# Substitutions in an antibody Fv against a UPF0102 protein

Target, UPF0102 protein GXZ70_06230 (possibly a single domain of it): MSIGSYGEDLAERFLINKGYKILERNFRCRLGEIDIIAMDGTVLVFIEVKTRRNQKFGLPCEAITSEKFRHLKKAATYYAMVSSMETYDMRIDVIEILIKGGKHYLHHLENAQR

Starting Fv, numbered sequentially along its heavy (H:) and light (L:) chains, with unprefixed residues belonging to the target: VH: EVQLVESGGGLVQPGGSLRLSCAASGFTSSIYVVHWVRQAPGKGLEWVGWINTDDGRTDYADSVKGRFTISADTSKNTAYLQMNSLRAEDTAVYYCARDYDLRAYWGQGTLVTVSS VL: DIQMTQSPSSLSASVGDRVTITCRASQDIDDWLAWYQQKPGKAPKLLIYSADSLQSGVPSRFSGSGSGTDFTLTISSLQPEDFATYYCQQDLKLRLTFGQGTKVEIK

Backbone model:
């Protein structure tokens, strides 16, 4: 199991424990990709999962760039179209997972960009 | 390997019928749309219709509405284009297409010729 | 339906030329615009999505720009393999519409 796949499994279990209903994993279209799609009550939530072991020297922090956010929004809009969910309130969240010393640390950032 | 293959094209007389198939392999997504797009000889691309293979919803271009029907059999990973009341202007190469895995996938097309 | 109008319908160019193709939508489609390349006897191949995003594996000499109603595909230095027909396509709606195509021919 890759570190990314492990992180997505952790995020999914976390969301289920938080009361979310998981609708889709790894949705991909030509416009972009979404790691997890879920319902938080009546809100359709699109989740980006960021998993890392340690920050590497010289690499930028794993922030959602304006361009990545634009593609994520387009993929989310497309999902809503093909699933007939265009009328739902929608939100984009980030789940950050740090794997360190055989442990993991999880931070759920709701509504990551307005 | 992800692949779309159209089949069922051929020669048919005006007023006739023909069913095209779009067989898919290697796809793992549970929710998707298959489009049918056609191209008359020497002409541009024309959208024909789509089907959502999960819930069966469809839509059609005005030029084919009432004559063409798109269906899917998810157990066979195949979409179909049933063409009835065919006209000479329906002569084209017919493609199926869908988005998957950050790419646009198209089949190689199947030729339908409507002629006396 | 959203109508897409391409210009020019054809052009002749030499290897190394800069080529520009334009596409106009009948209504605001924001950045919901794709560019396809098609060679004779082949299926269309996606070059640009979301108006300006280069598809993986597509050479960097291809670029897209525009938003709203006016869009441009640019080939910065035309190569022999770029002689093809190019289509713009809106995907704001699932009812897709294509421009009529622009044929790029070798001079």
């Amino acid at each position: 199991m890759s570190i990314g796949s492990y992180g997505e499994d952790l995020a999914e279990r976390f969301l289920i424990n938080k009361g979310y209903k998981i609708l889709e994993r790894n949705f991909r279209c030509r416009l972009g990709e979404i790691d997890i799609i879920a319902m938080d009550g009546t809100v359709l939530v699109f989740i980006e999962v960021k998993t890392r072991r340690n920050q590497k020297f010289g690499l930028p922090c794993e922030a959602i760039t304006s361009e990545k956010f634009r593609h994520l929004k387009k993929a989310a809009t497309y999902y809503a179209m093909v699933s007939s969910m265009e009328t739902y309130d929608m939100r984009i969240d980030v789940i950050e997972i740090l794997i360190k010393g055989g442990k993991h640390y999880l931070h759920h950032l709701e509504n990551a960009q307005r | 390997e992800v692949q779309l293959v159209e089949s069922g094209g051929g020669l048919v007389q005006p007023g006739g019928s023909l069913r095209l198939s779009c067989a898919a392999s290697g796809f793992t997504s549970s929710i998707y749309v298959v489009h049918w797009v056609r191209q008359a000889p020497g002409k541009g691309l024309e959208w024909v219709g789509w089907i959502n293979t999960d819930d069966g919803r469809t839509d059609y271009a005005d030029s084919v509405k009432g004559r063409f029907t798109i269906s899917a059999d998810t157990s066979k990973n195949t979409a179909y284009l049933q063409m009835n009341s065919l006209r000479a202007e329906d002569t084209a190469v017919y493609y199926c297409a869908r988005d998957y895995d950050l790419r646009a996938y198209w089949g190689q097309g199947t030729l339908v010729t409507v002629s006396s | 339906d959203i109508q897409m109008t391409q210009s020019p319908s054809s052009l002749s160019a030499s290897v190394g030329d800069r080529v520009t193709i334009t596409c106009r939508a009948s209504q605001d489609i924001d950045d919901w615009l794709a560019w396809y390349q098609q060679k004779p006897g082949k299926a269309p191949k996606l070059l640009i999505y979301s108006a300006d995003s280069l598809q993986s594996g597509v050479p960097s000499r291809f670029s897209g720009s525009g938003s709203g109603t006016d869009f441009t595909l640019t080939i910065s230095s035309l190569q022999p393999e770029d002689f093809a027909t190019y289509y713009c396509q809106q995907d704001l709606k699932l009812r897709l519409t294509f421009g009529q195509g622009t044929k790029v021919e070798i001079k």

All structures and binding effects here are computed, and none has been measured.

Trial 1. Is predicted binding stronger or weaker with L:D31->F, L:W32->N and L:S53->K? L:D31 forms salt bridges with R70 and K74, L:W32 rests against L31, K74, T77 and M81, and L:S53 hydrogen-bonds to E67, R70 and H71. Prediction: much weaker. The variant has no reliable pose, and the starting Fv remains the working design. Removing an acid and adding a lysine beside basic target residues probably hurts, as may losing the broad tryptophan ring.

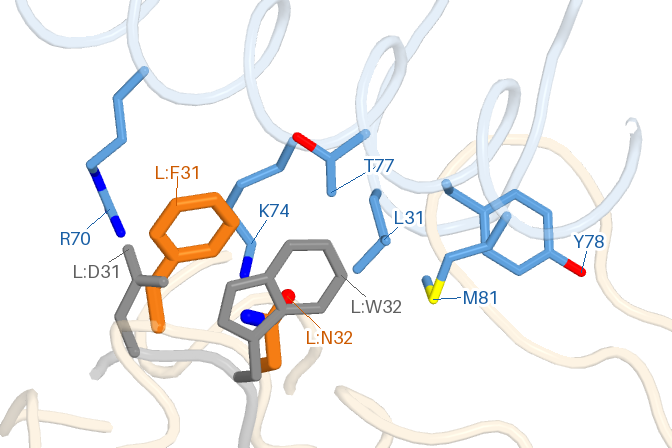
L:W32->N and L:D31->F laid onto the earlier pose near R70, K74 and M81, with old side chains gray, new ones orange and target residues blue. Only one of the repeated predictions is pictured each time, with dashes for its possible hydrogen bonds; the discussion ignores those that don't recur across predictions.

Trial 2. Do H:R57->Y, H:L102->N and L:S50->G help or harm? H:R57 hydrogen-bonds to S84 and the V82 backbone, H:L102 sits against G32, and L:S50 touches K74 while its backbone bonds to R70. Prediction: they badly harm modelled binding, leaving no dependable pose. Three separate parts of the interface change at once, so the cause is unclear.

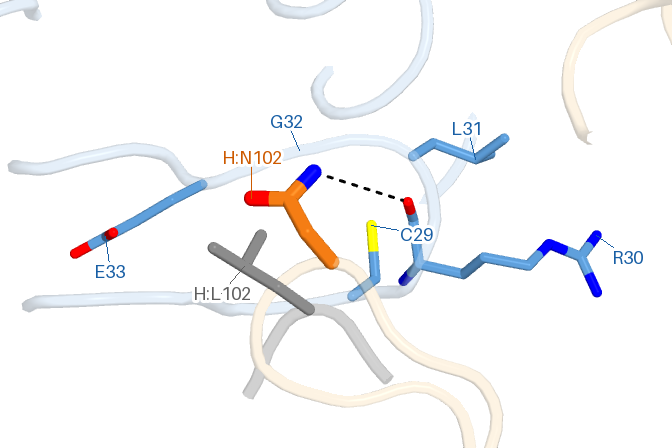
H:L102->N beside target residues C29 through E33.

Trial 3. Is a variant with H:T53->A, L:Y49->F and L:D91->E worth pursuing? H:T53 makes no lasting contact, framework residue L:Y49 lies against L31 and H71, and L:D91 in CDR-L3 pairs with R30. Prediction: yes, it is expected to bind better and becomes the working design. L:F49 and L:E91 keep the same partners, H:A53 stays clear of the target, and L:W32 loses touch with M81. The longer acid might reach R30 more comfortably, but the contacts do not explain the gain.

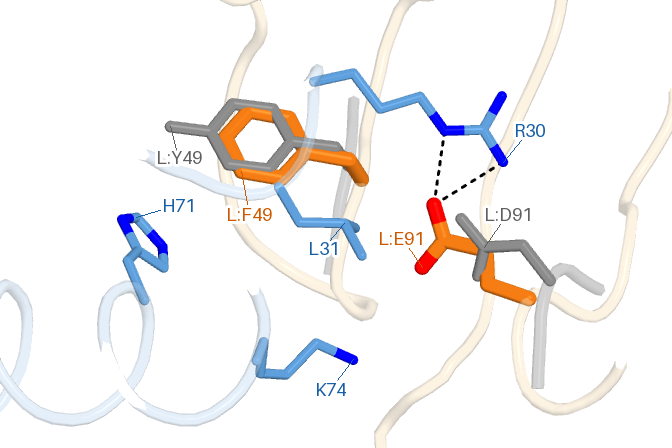
L:Y49->F and L:D91->E with R30, L31, H71 and K74.

Trial 4. Is computed binding better after H:R57->W, H:A104->D and L:F49->L? H:R57 bonds to V82 and S84, H:A104 only grazes R30, and L:F49 covers L31 and H71. Prediction: no, it is worse. H:D104 gains a salt bridge to R30, but H:W57 merely brushes M81 and S84, and L:L49 trades H71 for R30. Losing the arginine's hydrogen bonds and the ring against H71 may outweigh the new charge pair.

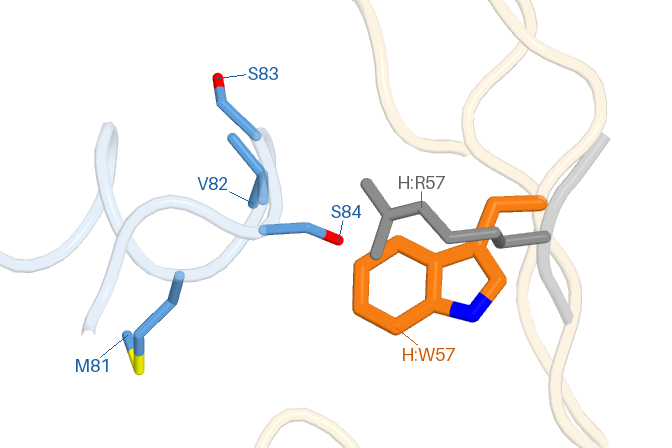
H:R57->W beside M81, V82, S83 and S84.

Trial 5. Is the Fv predicted to bind better or worse with H:I31->M, H:D99->F and H:D101->E? H:I31 touches Y79. In CDR-H3, H:D99 nestles against C29 and R30, bonding to the R30 backbone, while H:D101 pairs with R28. Prediction: far worse, with no convincing pose. The phenylalanine is the likeliest culprit, since it adds bulk and cannot replace the aspartate's hydrogen bond.

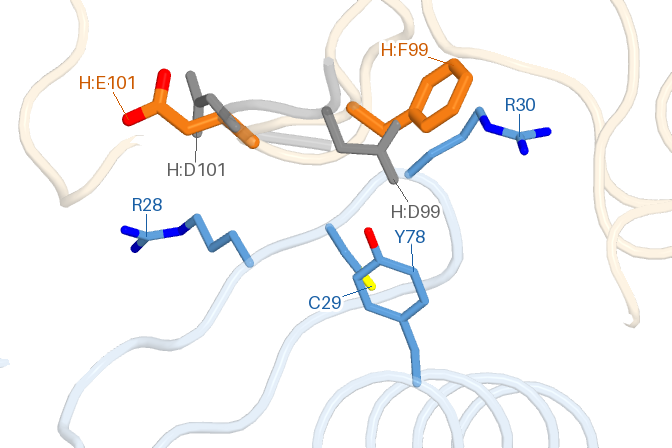
H:D99->F and H:D101->E near R28, C29, R30 and Y78.

Trial 6. Do H:D99->W, H:L102->N and H:R103->Q help or harm? H:D99 holds C29 and R30, H:L102 lies across R28, G32 and E33, and H:R103 skims R30. Prediction: they do substantial harm. H:W99 leans on R30 and Y78, H:N102 bonds to the backbones of C29 and R30, and H:Q103 still only skims R30. The new bonds apparently cannot make up for removing an acid near R30 and the leucine's packing.

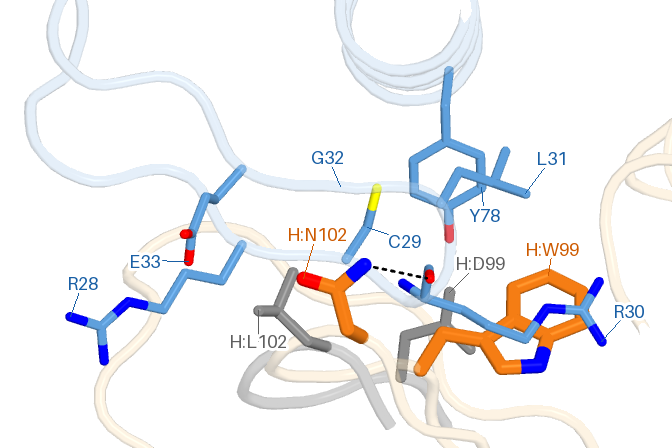
H:L102->N and H:D99->W with R28 through E33 and Y78.

Trial 7. Are H:V33->T, L:D31->P and L:F49->W worth pursuing? H:V33 meets V82, L:D31 pairs with R70 and K74, and L:F49 rests on L31 and H71. Prediction: no, computed binding falls sharply and no pose is trustworthy. As in trial 1, the acid facing R70 and K74 is gone, a plausible cause, though the larger ring could also crowd H71.

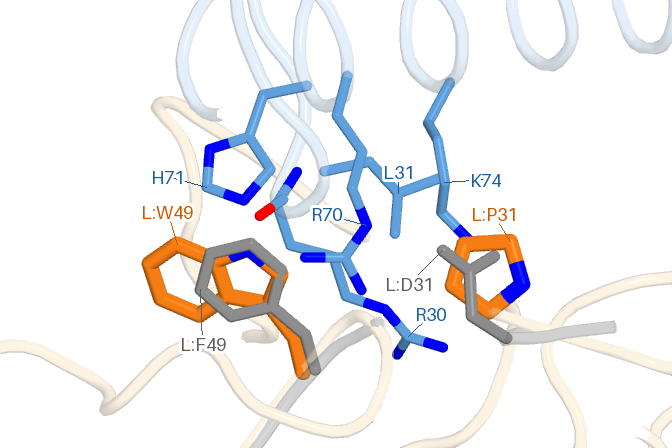
L:D31->P and L:F49->W laid onto the earlier pose near L31, R70, H71 and K74.

Trial 8. Does modelled binding improve after H:I31->R, H:V33->I and L:S50->Y? The old residues touch Y79, V82 and K74 respectively, and the L:S50 backbone also bonds to R70. Prediction: no, it is much worse, without a settled pose. All three side chains grow, so crowding is possible, especially where the serine sits close to the target helix.

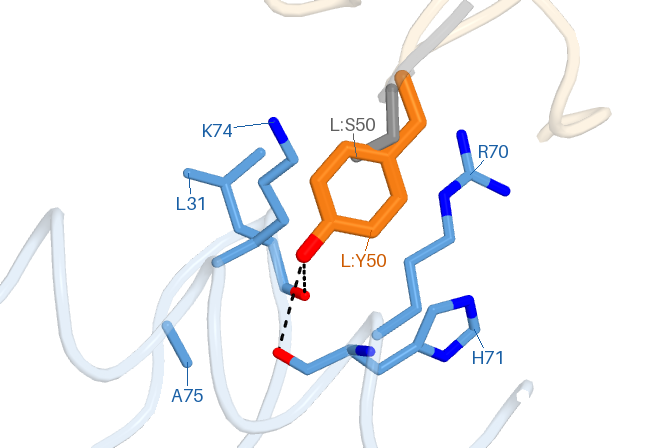
L:S50->Y beside L31, R70, H71, K74 and A75.

Trial 9. Is binding expected to be stronger or weaker with H:S30->P, H:L102->T and L:S53->A? H:S30 hydrogen-bonds to E24, H:L102 contacts R28, G32 and E33, and L:S53 bonds to E67 and H71. Prediction: weaker. H:P30 lets go of the target and L:A53 hardly reaches H71. H:T102 gains a backbone bond with C29 but packs against only G32. Losing the serine hydroxyls and some of the leucine's coverage probably explains the drop.

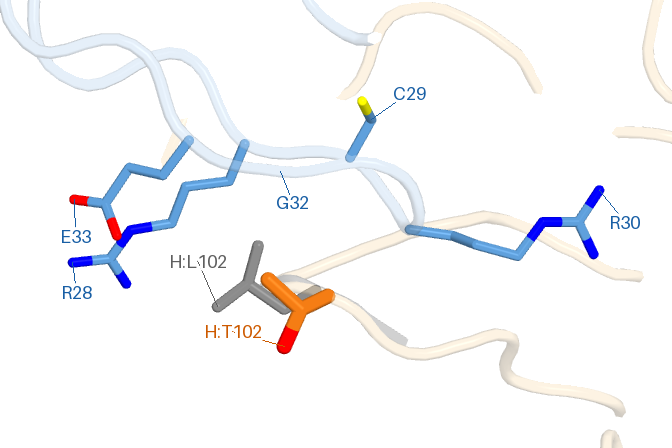
H:L102->T with R28, C29, R30, G32 and E33.

Trial 10. Do H:L102->V, L:W32->P and L:E91->D help or harm? H:L102 covers R28, G32 and E33, L:W32 lies on L31, K74 and T77, and L:E91 pairs with R30. Prediction: they do great harm, and no clear pose emerges. The aspartate already paired with R30 in the starting Fv, so suspicion falls more on the other two, particularly a proline that removes a large ring and constrains CDR-L1.

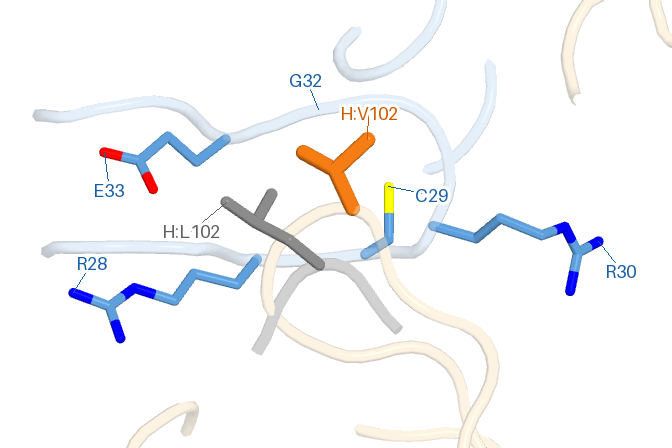
H:L102->V with R28, C29, R30, G32 and E33.

Trial 11. Is the combination of H:Y100->D, H:L102->W and L:L92->G worth pursuing? H:Y100 has no consistent contact, H:L102 touches R28, G32 and E33, and L:L92 grazes M81. Prediction: yes, modelled binding improves and this becomes the working design. H:W102 spreads across L31, G32, E33 and H71 and forms a backbone bond with C29. H:D100 and L:G92 make only glancing contacts, while H:T28 gains a bond to R28 and H:I31 settles on E24 and F27. The large ring bridging the target's loop and helix is an appealing explanation, though its contribution is not isolated.

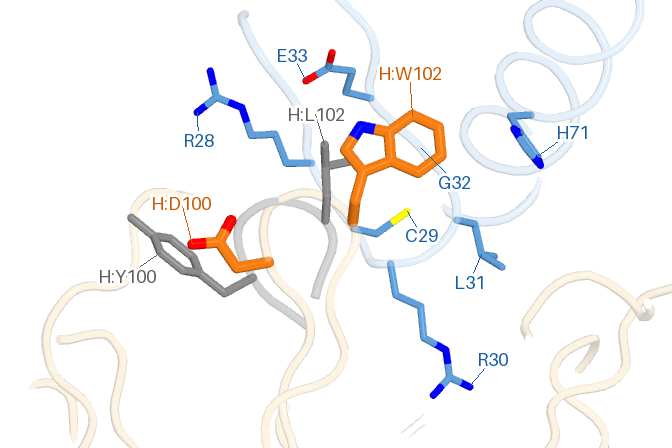
H:L102->W and H:Y100->D with R28 through E33 and H71.

Trial 12. Is predicted binding better after L:D52->E, L:E91->V and L:L94->I? L:D52 pairs with R70, L:E91 pairs with R30, and L:L94 fits against Y78, M81 and V82. Prediction: no, it is far worse, with no credible pose. Two substitutions are conservative, which points toward the valine, as it cannot balance the charge on R30.

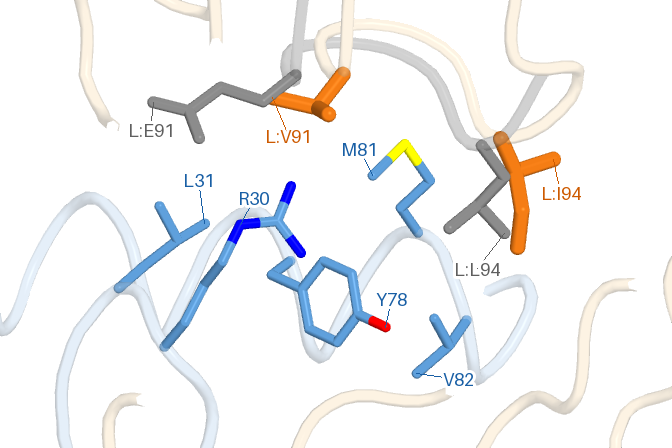
L:L94->I and L:E91->V near R30, L31, Y78, M81 and V82.

Trial 13. Does computed binding rise or fall with H:R103->L, L:S50->R and L:E91->Q? H:R103 brushes C29 and R30, L:S50 contacts R70 and K74, and L:E91 forms a salt bridge with R30. Prediction: it falls steeply, and the pose is uncertain. Glutamine keeps the glutamate's shape without its charge, and the new arginine puts a bulky cation beside R70 and K74. Either could be responsible.

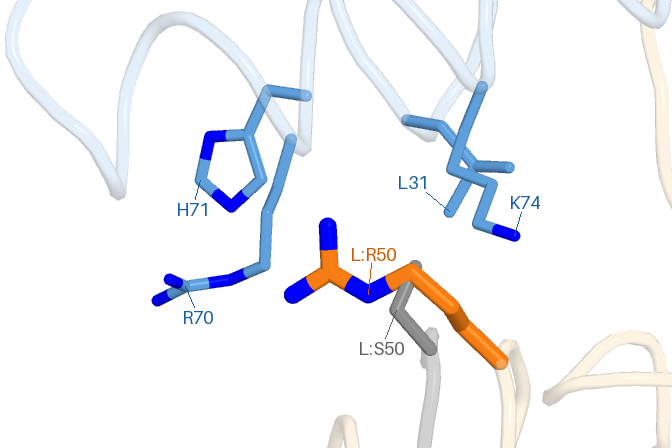
L:S50->R beside L31, R70, H71 and K74.

Trial 14. Do H:D101->N, H:W102->F and L:S53->T help or harm? H:D101 pairs with R28 but sits near the like-charged E33, H:W102 spans L31, G32, E33 and H71, and L:S53 bonds to H71. Prediction: they harm modelled binding. H:N101 swaps the salt bridge for a hydrogen bond, and H:F102 keeps the C29 backbone bond but loses L31 and H71. L:T53 retains its bond, while H:T28 loses R28. The smaller ring and the lost contacts with R28 probably cost more than relieving the repulsion gains.

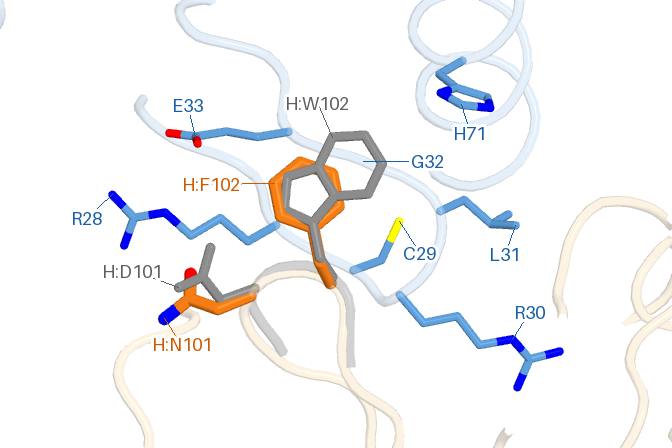
H:W102->F and H:D101->N with R28 through E33 and H71.

Trial 15. Is a variant with H:S30->D, H:R57->Y and L:E91->V worth pursuing? H:S30 bonds to E24, H:R57 bonds to V82 and S84, and L:E91 pairs with R30. Prediction: no, it is expected to bind far worse and lacks a reliable pose. R30 again loses an acidic partner. The new aspartate may also repel E24, and the tyrosine may miss the arginine's bonds.

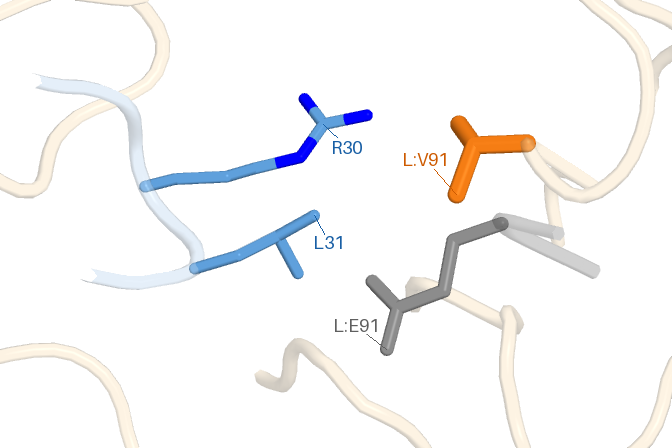
L:E91->V beside R30 and L31.

Trial 16. Does predicted binding improve with H:W102->D, L:S53->L and L:G92->Y? H:W102 bonds to C29 and covers L31, G32, E33 and H71, L:S53 bonds to H71, and L:G92 skims M81. Prediction: no, it gets worse. H:D102 only grazes R30, L:L53 brushes R70 and H71 without bonding, and L:Y92 gains no real hold on M81. Although H:D101 picks up a backbone bond with R30, losing the ring's coverage and the serine's bond likely dominates.

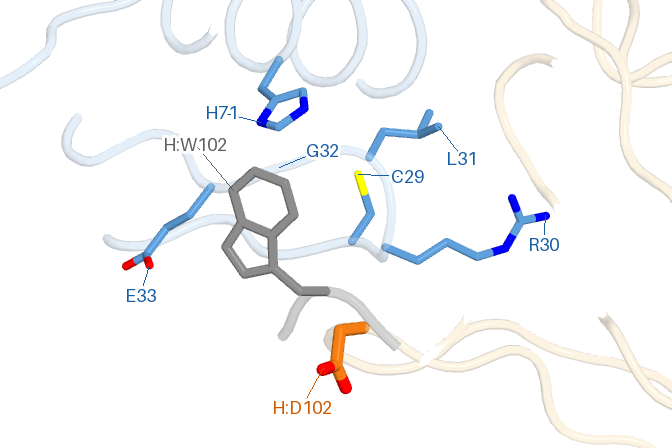
H:W102->D with C29 through E33 and H71.

Trial 17. Is the Fv expected to be a better or worse binder with H:S29->Y, H:D99->E and L:S50->D? H:S29 lightly touches R28, H:D99 sits against C29 and holds R30 by both backbone and side chain, and L:S50 contacts R70 and K74. Prediction: far worse, with no dependable pose. Acids would seem to suit these basic neighbors, so fit may be the problem, though no single substitution can be blamed.

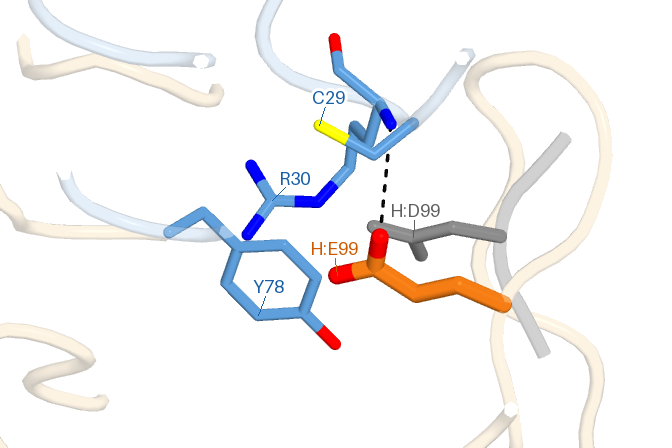
H:D99->E near C29, R30 and Y78.

The best design overall comes from trial 11 and carries H:T53->A, H:Y100->D, H:L102->W, L:Y49->F, L:D91->E and L:L92->G. It is predicted to bind far better than the starting Fv, with moderate confidence in the modelled interface.

Final sequence: VH: EVQLVESGGGLVQPGGSLRLSCAASGFTSSIYVVHWVRQAPGKGLEWVGWINADDGRTDYADSVKGRFTISADTSKNTAYLQMNSLRAEDTAVYYCARDDDWRAYWGQGTLVTVSS VL: DIQMTQSPSSLSASVGDRVTITCRASQDIDDWLAWYQQKPGKAPKLLIFSADSLQSGVPSRFSGSGSGTDFTLTISSLQPEDFATYYCQQEGKLRLTFGQGTKVEIK

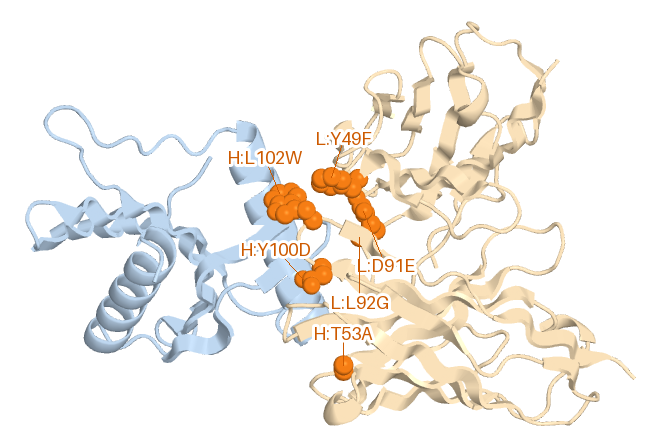
The final complex, with the target pale blue, the binder pale orange and side chains that differ from the start shown as orange spheres.

So what does this target want? Every trial changes several residues, so the lessons for single positions are inferences. The predictions favor acids facing its basic side chains: H:D101 at R28, H:D99 and L:E91 at R30, L:D31 at R70 and K74, and L:D52 at R70.

They also favor aromatic rings around L31, with H:W102 and L:F49 reaching H71 and L:W32 reaching K74, T77 and M81. Aliphatic H:V33 and L:L94 cover V82, and H:I31 lies on E24 and F27. Hydrogen bonds complete the interface, including those from H:S30 to E24, L:S53 to H71, and H:N52 and H:R57 to the V82 backbone.

The predictions argue against neutralizing L:D31 or L:E91, shrinking L:W32 or H:W102, and replacing H:R57 with a ring. They also favor leaving the short H:D99 and L:S50 alone, since every variant that changes either is predicted to bind far worse, even when the new charge suits the target.